Changes to a minibinder against diaminopimelate epimerase

The starting design is a 72-residue minibinder that lies along a strand of its target, diaminopimelate epimerase from a Chlamydiota bacterium. All structures and binding effects here are computed, and none has been measured.

Target sequence: MIVFAKYVAAGNDFIVCDQLPQAIDVVCDRRQGIGADGLIWLEGDLVHFFNQDGSRAFCCGNGLRVAAIHAKKTVLKTALGEHQVKFFSGGCRVSYPDPRKYHKVIEVEDPRAISHEPIDINCNYVKVIQNDRVLMKTIERGVGETSSCGSGAIATFLELNGKKRVGSNILAEFTSGETLLVEWKESVTWLEGPVRQVFLGTLP

Starting design: EKLEVLSARREIVDGELRPVLRGKFKGVIFVMVKYPGYNIAEPLGDISDWTAQEITEVTLLMAKEIDAFDAQ

Predicted structure:
């Protein structure tokens, strides 16, 4: 019997376990299982991410904040290395490395008008609204449009800040209505957003 | 701390008759529903500051009680 807890971070939901369950794809299935976008396995300080289909994922900024809230730790490890964590009421912020190796940032007149197209890399379609506000849509390789994307927001911030299009922080407003905050502070890039626990339970 | 069992009965959940347990632990009421192959409990209060150990403890206590009820 495996205990789990379910969380939502910026519209992205996860099942979190301290023991690796069998048949992750069945557990994450919204019709036959509990349902989630993915599953997080906490092995001490090491965070493992799984997609809804049970395949491994290396890191997700929303999932990392979920792992931090569940574990109550100020340092966590992923395949991307070490992450600092700071907590506040209703969420946290995590330090995150530059994800632009896997993310392209494309300025467009209207991110809402971008339709799903086959792509070979994660694409962030963005419009600068103000020095600290960006409207964006992320289309993830192999997934399509997501409600929010932590690594997409960071890539967007780094690209636009490097071009002096935005200041030291942005509110990334996704076309879904979800928001994430990205801030350069203390010589690192912070990804900040809410995390809400939804329910808990047991698996076989 | 001990689980205070408030009720255990069968109720209609999403059109199916299922075991439902209501219990109180550390001042928070939980409602657990038993499904084929898993259990789900919803807290009726804020548990955002609870540790993973506290979550595990209440969840296992409730699972034990709902399984015992279902076996009757």
């Amino acid at each position: 019997m495996i205990v789990f807890a379910k969380y939502v971070a910026a519209g992205n939901d996860f099942i979190v376990c301290d023991q690796l369950p069998q048949a992750i794809d069945v557990v994450c299935d919204r019709r036959q299982g509990i349902g989630a976008d993915g599953l997080i396995w906490l092995e001490g300080d090491l965070v493992h991410f799984f997609n809804q289909d049970g395949s491994r994922a290396f890191c997700c900024g929303n999932g990392l904040r979920v792992a931090a809230i569940h574990a109550k730790k100020t340092v966590l490890k992923t395949a991307l290395g070490e992450h600092q964590v700071k907590f506040f009421s209703g969420g946290c912020r995590v330090s995150y490395p530059d994800p632009r190796k896997y993310h392209k940032v494309i300025e467009v007149e209207d991110p809402r008008a971008i339709s799903h197209e086959p792509i070979d890399i994660n694409c962030n379609y963005v419009k600068v609204i103000q020095n600290d506000r960006v409207l964006m849509k992320t289309i993830e390789r192999g997934v399509g449009e997501t409600s929010s994307c932590g690594s997409g927001a960071i890539a967007t911030f780094l690209e636009l800040n490097g071009k002096k299009r935005v200041g030291s922080n942005i509110l990334a407003e996704f076309t879904s209505g979800e928001t994430l905050l990205v801030e350069w502070k203390e010589s690192v890039t912070w990804l900040e957003g809410p995390v809400r626990q939804v329910f808990l339970g047991t698996l076989p | 701390e001990k689980l205070e069992v408030l009720s255990a009965r069968r109720e209609i959940v999403d059109g199916e008759l299922r075991p439902v347990l209501r219990g109180k632990f550390k001042g928070v009421i939980f409602v657990m529903v038993k499904y084929p192959g898993y259990n789900i409990a919803e807290p009726l209060g804020d548990i955002s500051d609870w540790t993973a150990q506290e979550i595990t403890e209440v969840t296992l206590l409730m699972a034990k009680e709902i399984d015992a009820f279902d076996a009757q």

The binder's fourth strand pairs with the target through backbone hydrogen bonds, Asn39 to target Thr202 and Ala41 to target Leu200. Its helix covers target Met1, Val3 and Leu200, and the connecting loop reaches target Lys72. Each candidate is compared with the parent sequence, the best design so far, and its changes are dropped unless said to carry forward.

1. Problem: What do I40W and D67L do together? Solution: Predicted binding is far weaker. On the binder's strand, Ile40 rests on target Phe199, while Trp40 also reaches target Phe4 and Ile34. In the helix, Leu67 settles against target Met1, which Asp67 only grazes. The added contact does not explain the loss; tryptophan may be too bulky, but neither change is tested alone.

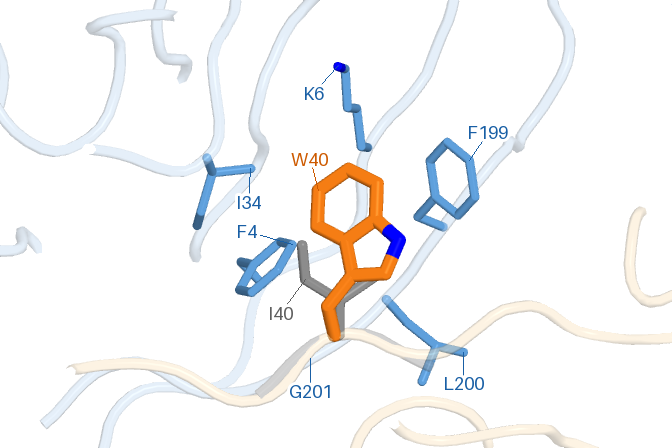
I40W near target Phe4, Ile34 and Phe199, with the old side chain gray, the new one orange and target residues blue. Only one of the repeated predictions is pictured each time, with dashes for its possible hydrogen bonds; the discussion ignores those that don't recur across predictions.

2. Problem: How does G37N fare? Solution: It is predicted to be harmless, with no gain. Binder loop residue Gly37 brushes target Leu203 and Pro204, and Asn37 brushes only Pro204. The position seems too peripheral to matter much.

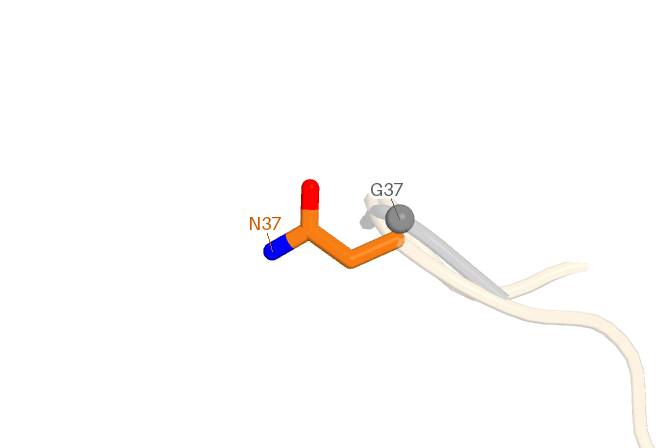
G37N, with no target residue near enough to draw.

3. Problem: What follows from I55Q in the helix? Solution: Predicted binding is stronger. Like Ile55, the binder's Gln55 lies against target Leu200, but its amide adds a hydrogen bond to target Gln197. That polar pairing plausibly outweighs the contacts lost by binder Ile47, Trp50 and Ala52. Binder Ala63 also gains contact with target Thr202. I55Q carries forward.

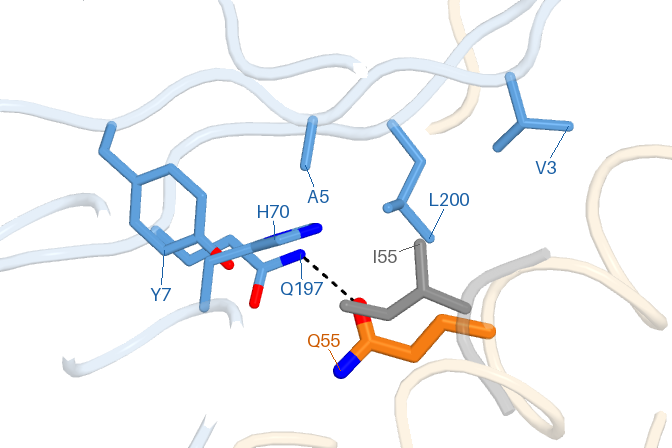
I55Q among target His70, Gln197 and Leu200.

4. Problem: What is the effect of Y38V? Solution: The change is predicted to be harmful. Tyr38, on the binder's strand, lies against target Gly33 and Ile34 and hydrogen-bonds to the Gly33 backbone. Val38 touches target Phe4, Ile34 and Leu203 but loses Gly33 altogether. Valine is probably too short to replace the ring against this target loop.

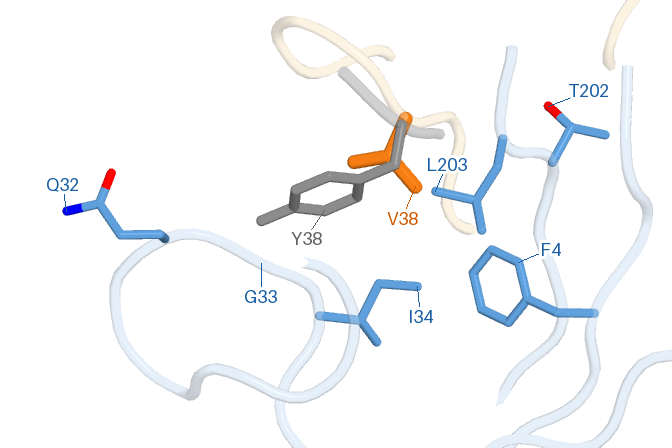
Y38V beside target Phe4, Gly33, Ile34 and Leu203.

5. Problem: How do A63L and D67E affect the helix? Solution: Predicted binding stays about the same. Binder Leu63 meets target Met1 and Thr202, just as alanine does, and Glu67 gives up the faint contact with Met1. The larger side chains find no new partners.

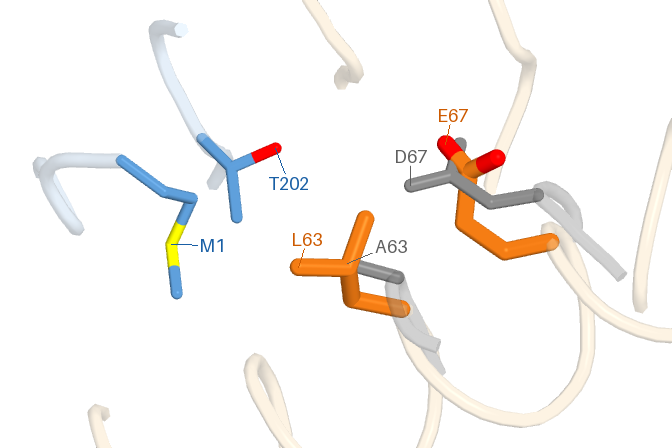
A63L and D67E near target Met1 and Thr202.

6. Problem: What happens when G37N accompanies Y38F? Solution: The pair is predicted to make little difference. Binder Asn37 again only skims target Pro204. Phe38 lacks the hydroxyl that bonds to target Gly33, yet still covers Gly33 and Ile34. Set beside the valine result, this suggests that the ring matters more than the hydrogen bond.

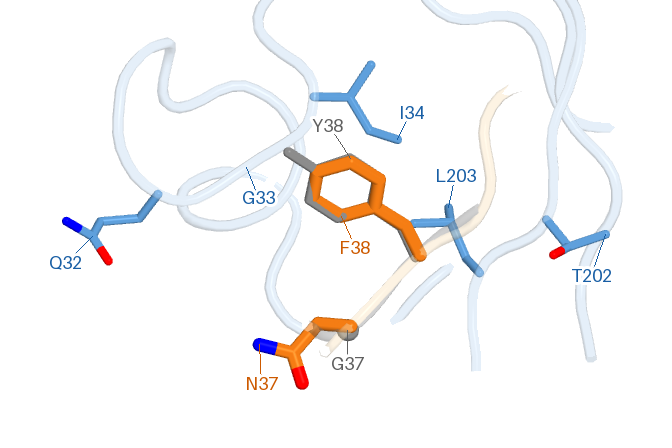
Y38F and G37N, shown with target Gly33, Ile34 and Leu203.

7. Problem: What comes of A41L with A52P? Solution: Together they are predicted to be helpful. Binder Leu41 keeps the backbone bond to target Leu200 and adds side-chain packing that Ala41 lacks in the parent sequence. In the helix, Pro52 leans on target Lys72, where Ala52 has no lasting contact. Extra nonpolar burial or a stiffer helix start could account for the gain, and the credit cannot be divided. Both changes carry forward.

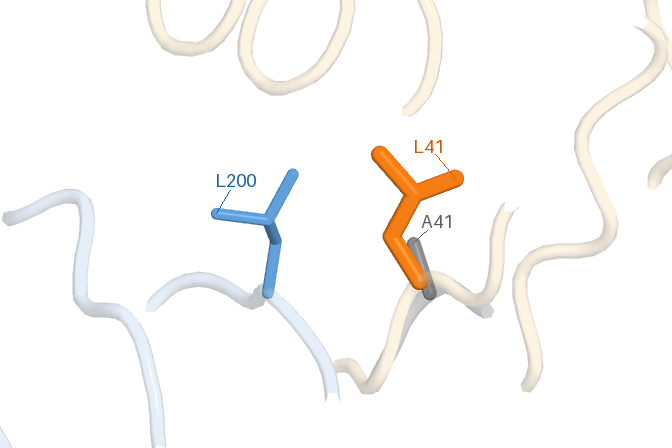
A41L next to target Leu200.

8. Problem: How does the helix respond to T59N? Solution: Predicted binding is weaker. Both binder side chains sit on target Val3 and Gly201, and Asn59 even adds a hydrogen bond to the Gly201 backbone. However, binder Ser48 loses its bond to target Lys72. Threonine's compact, branched shape may fit this spot better.

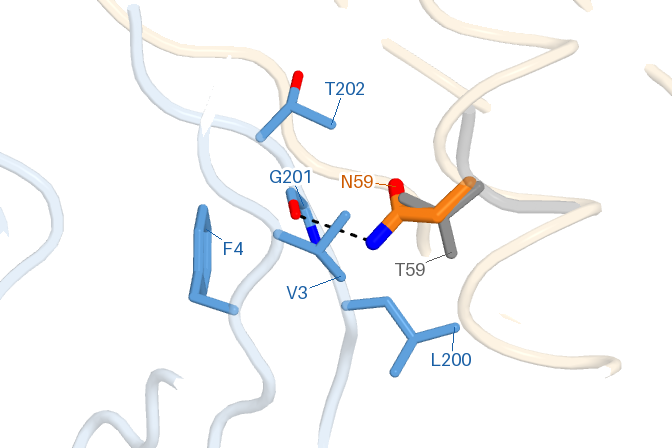
T59N near target Val3, Leu200 and Gly201.

9. Problem: What do Q55I and T56Y bring? Solution: They are predicted to be very harmful. Binder Ile55 trades the hydrogen bond to target Gln197 for contact with target Leu200, undoing the change from candidate 3. Tyr56 touches target Val3, as threonine does. The reversal probably explains part of the loss, while the bulky ring's share is unknown.

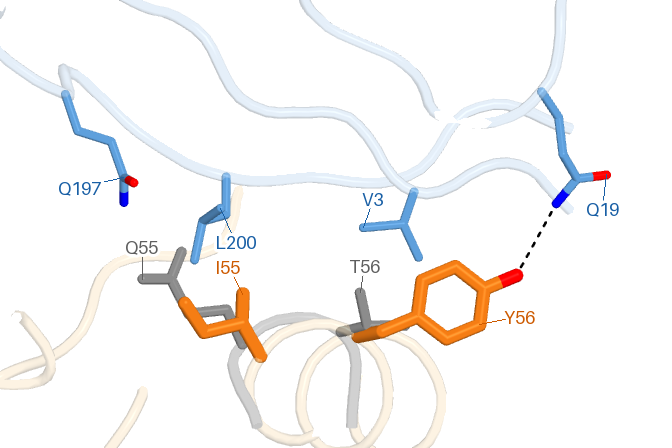
T56Y and Q55I with target Val3, Gln197 and Leu200.

10. Problem: How does Q55L compare? Solution: Binding is predicted to weaken. Binder Leu55 nestles against target Leu200 but cannot hydrogen-bond to target Gln197, and binder Pro52 loses touch with target Lys72. Like isoleucine, leucine seems a poor match for this partly polar patch.

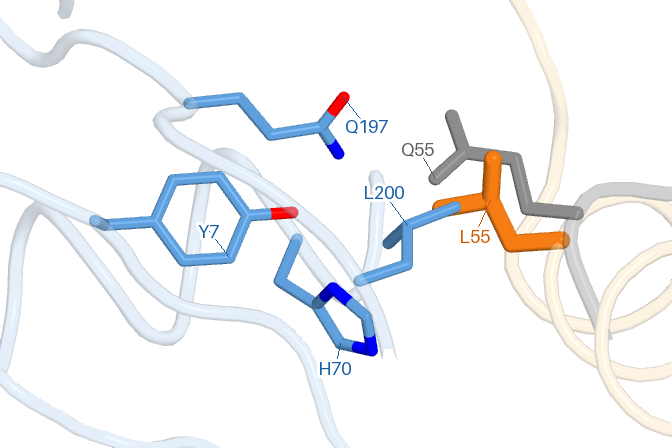
Q55L among target Tyr7, His70, Gln197 and Leu200.

11. Problem: What results from I40T and W50F? Solution: This pairing is predicted to be harmful. Binder Thr40 still meets target Phe199, but with a smaller, more polar side chain. In the loop, Phe50 makes a backbone hydrogen bond to target Lys72, which Trp50 hardly reaches. Poorer nonpolar cover of Phe199 is a plausible cause, though the changes come together.

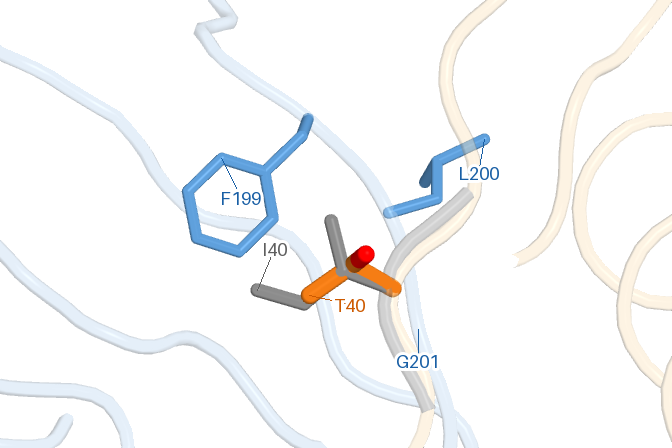
I40T beside target Phe199, Leu200 and Gly201.

12. Problem: What does T56K do? Solution: Predicted binding is essentially unchanged. Lys56 in the binder's helix keeps threonine's contact with target Val3 and adds a salt bridge to target Asp18. Such pairs often yield little, perhaps because both charges are already well served by water.

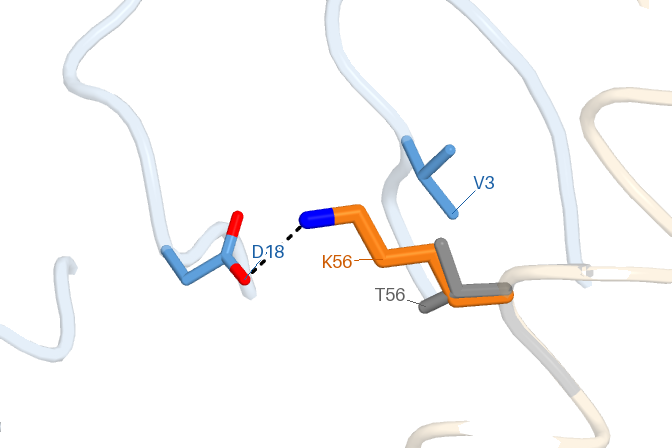
T56K with target Val3 and Asp18.

13. Problem: How do E42K and Q55N fare? Solution: The combination is predicted to be harmless. On the binder's strand, Lys42 rests on target Phe199, which Glu42 only brushes. The shorter Asn55 loses the bond to target Gln197 and touches target Leu200. Either a polar residue at 55 suffices without that bond, or Lys42 compensates.

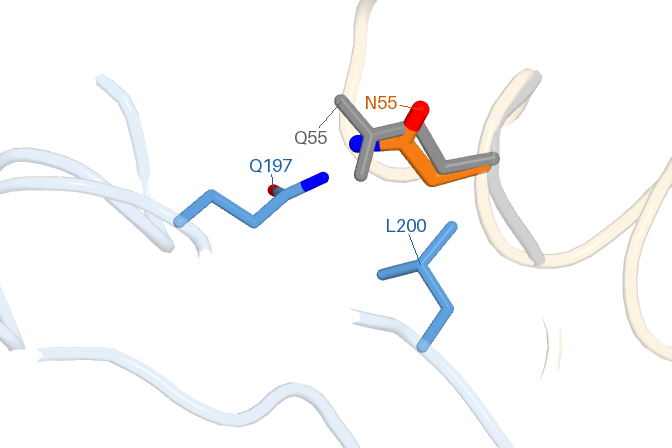
Q55N near target Gln197 and Leu200.

14. Problem: What is the outcome of L60I? Solution: Predicted binding holds about level. In the binder's helix, leucine and isoleucine both cover target Met1 and Val3, so this nonpolar patch appears to accept either shape.

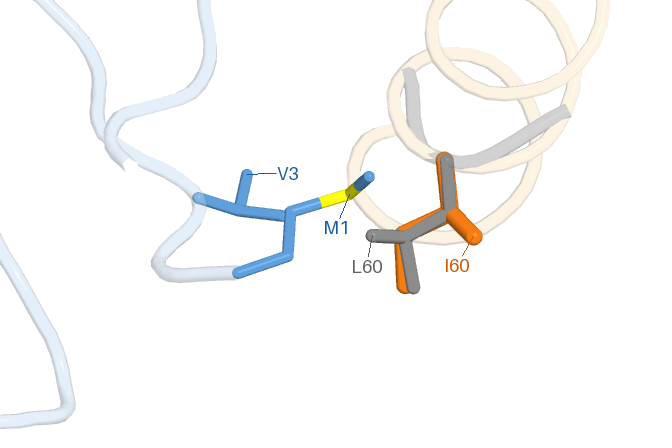
L60I against target Met1 and Val3.

15. Problem: What happens with Y38F and S48T? Solution: They are predicted to be neutral. Binder Phe38 again keeps the ring against target Gly33 and Ile34 without the hydrogen bond. Loop residue 48 bonds to target Lys72 through its backbone, which threonine supplies as readily as serine.

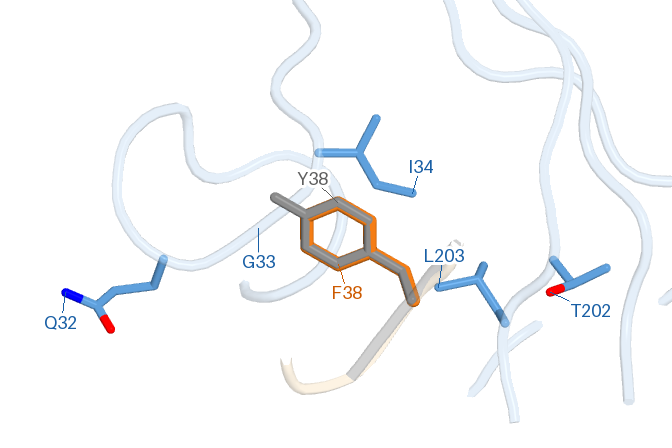
Y38F beside target Gln32, Gly33 and Ile34.

16. Problem: What do E42D and T59L produce? Solution: Predicted binding is much weaker. Binder Asp42 stays marginal, skimming target Val198 as well as Phe199. Leu59 extends threonine's footprint to target Leu200 and Thr202, but binder Gln55 loses its bond to target Gln197, and Leu60 leaves target Met1 and Val3. Leucine may be wedging the helix away, although a role for E42D cannot be excluded.

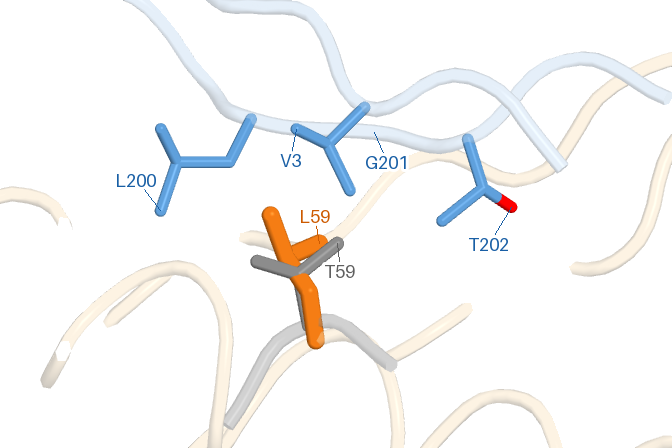
T59L among target Val3, Leu200, Gly201 and Thr202.

17. Problem: How does Q55E perform? Solution: It is predicted to be harmless, though no improvement. Binder Glu55 has glutamine's reach, keeps the hydrogen bond to target Gln197 and touches target Leu200. The site apparently tolerates a negative charge.

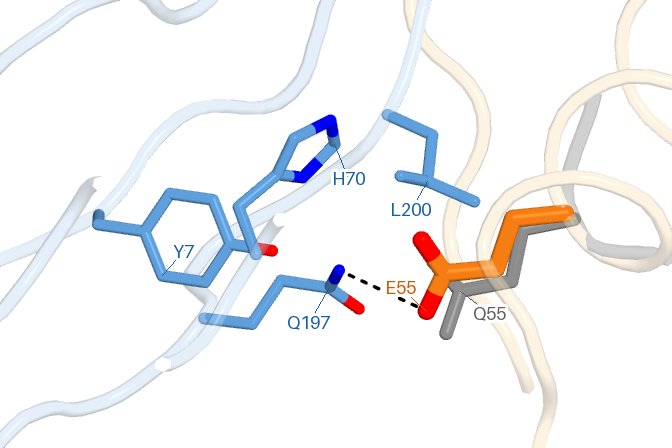
Q55E near target His70, Gln197 and Leu200.

18. Problem: What follows from Y38F with W50F? Solution: Predicted binding hardly moves. Binder Phe38 again gives up the hydrogen bond while covering target Gly33 and Ile34, and Phe50 gains a backbone bond to target Lys72. Since W50F is tolerated here, I40T is the likelier cause of the loss in candidate 11.

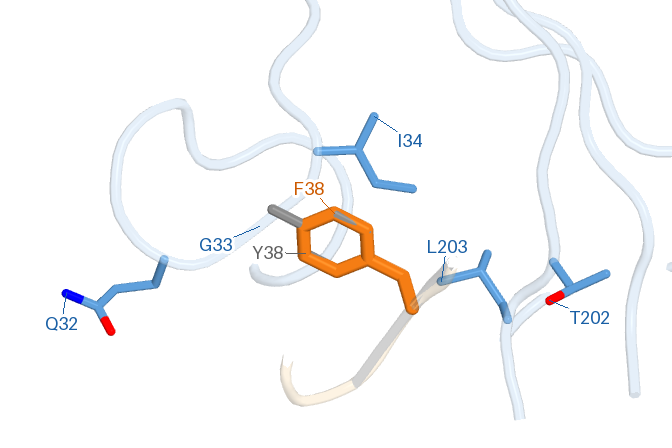
Y38F with target Gly33, Ile34 and Thr202.

The best design is candidate 7, which carries I55Q, A41L and A52P. Its predicted binding is far stronger than that of the starting design, and its interface is modelled with confidence.

Final design: EKLEVLSARREIVDGELRPVLRGKFKGVIFVMVKYPGYNILEPLGDISDWTPQEQTEVTLLMAKEIDAFDAQ

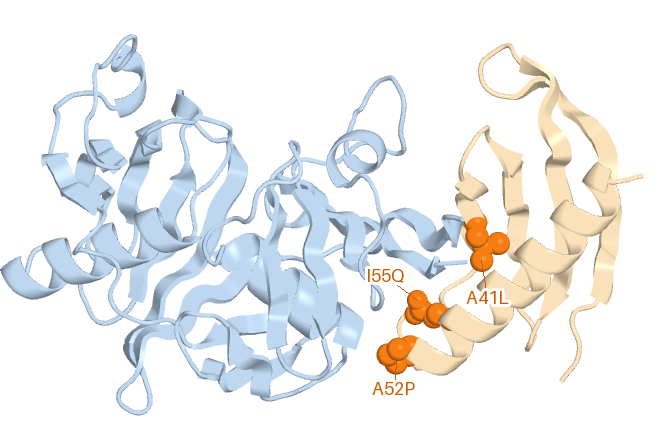
The final complex, with the target pale blue, the binder pale orange and the side chains that differ from the start as orange spheres.

The predictions favor a binder that keeps strand pairing from Asn39 and Leu41 to target Thr202 and Leu200. Along that strand, they favor an aromatic ring at 38 against target Gly33 and Ile34, and a medium-sized nonpolar residue such as Ile40 against target Phe199. Leu41 and Pro52, which meet target Leu200 and Lys72, are supported as a pair. In the helix, the predictions prefer a polar residue at 55, with glutamine or glutamate able to reach target Gln197, a compact threonine at 59 over target Val3 and Gly201, and leucine or isoleucine at 60 over target Met1 and Val3.

They argue against valine at 38, leucine or isoleucine at 55, and asparagine at 59. Tryptophan or threonine at 40, tyrosine at 56 and leucine at 59 are also suspect, though each appears only alongside another change. An added contact, hydrogen bond or salt bridge does not by itself ensure stronger predicted binding to this target.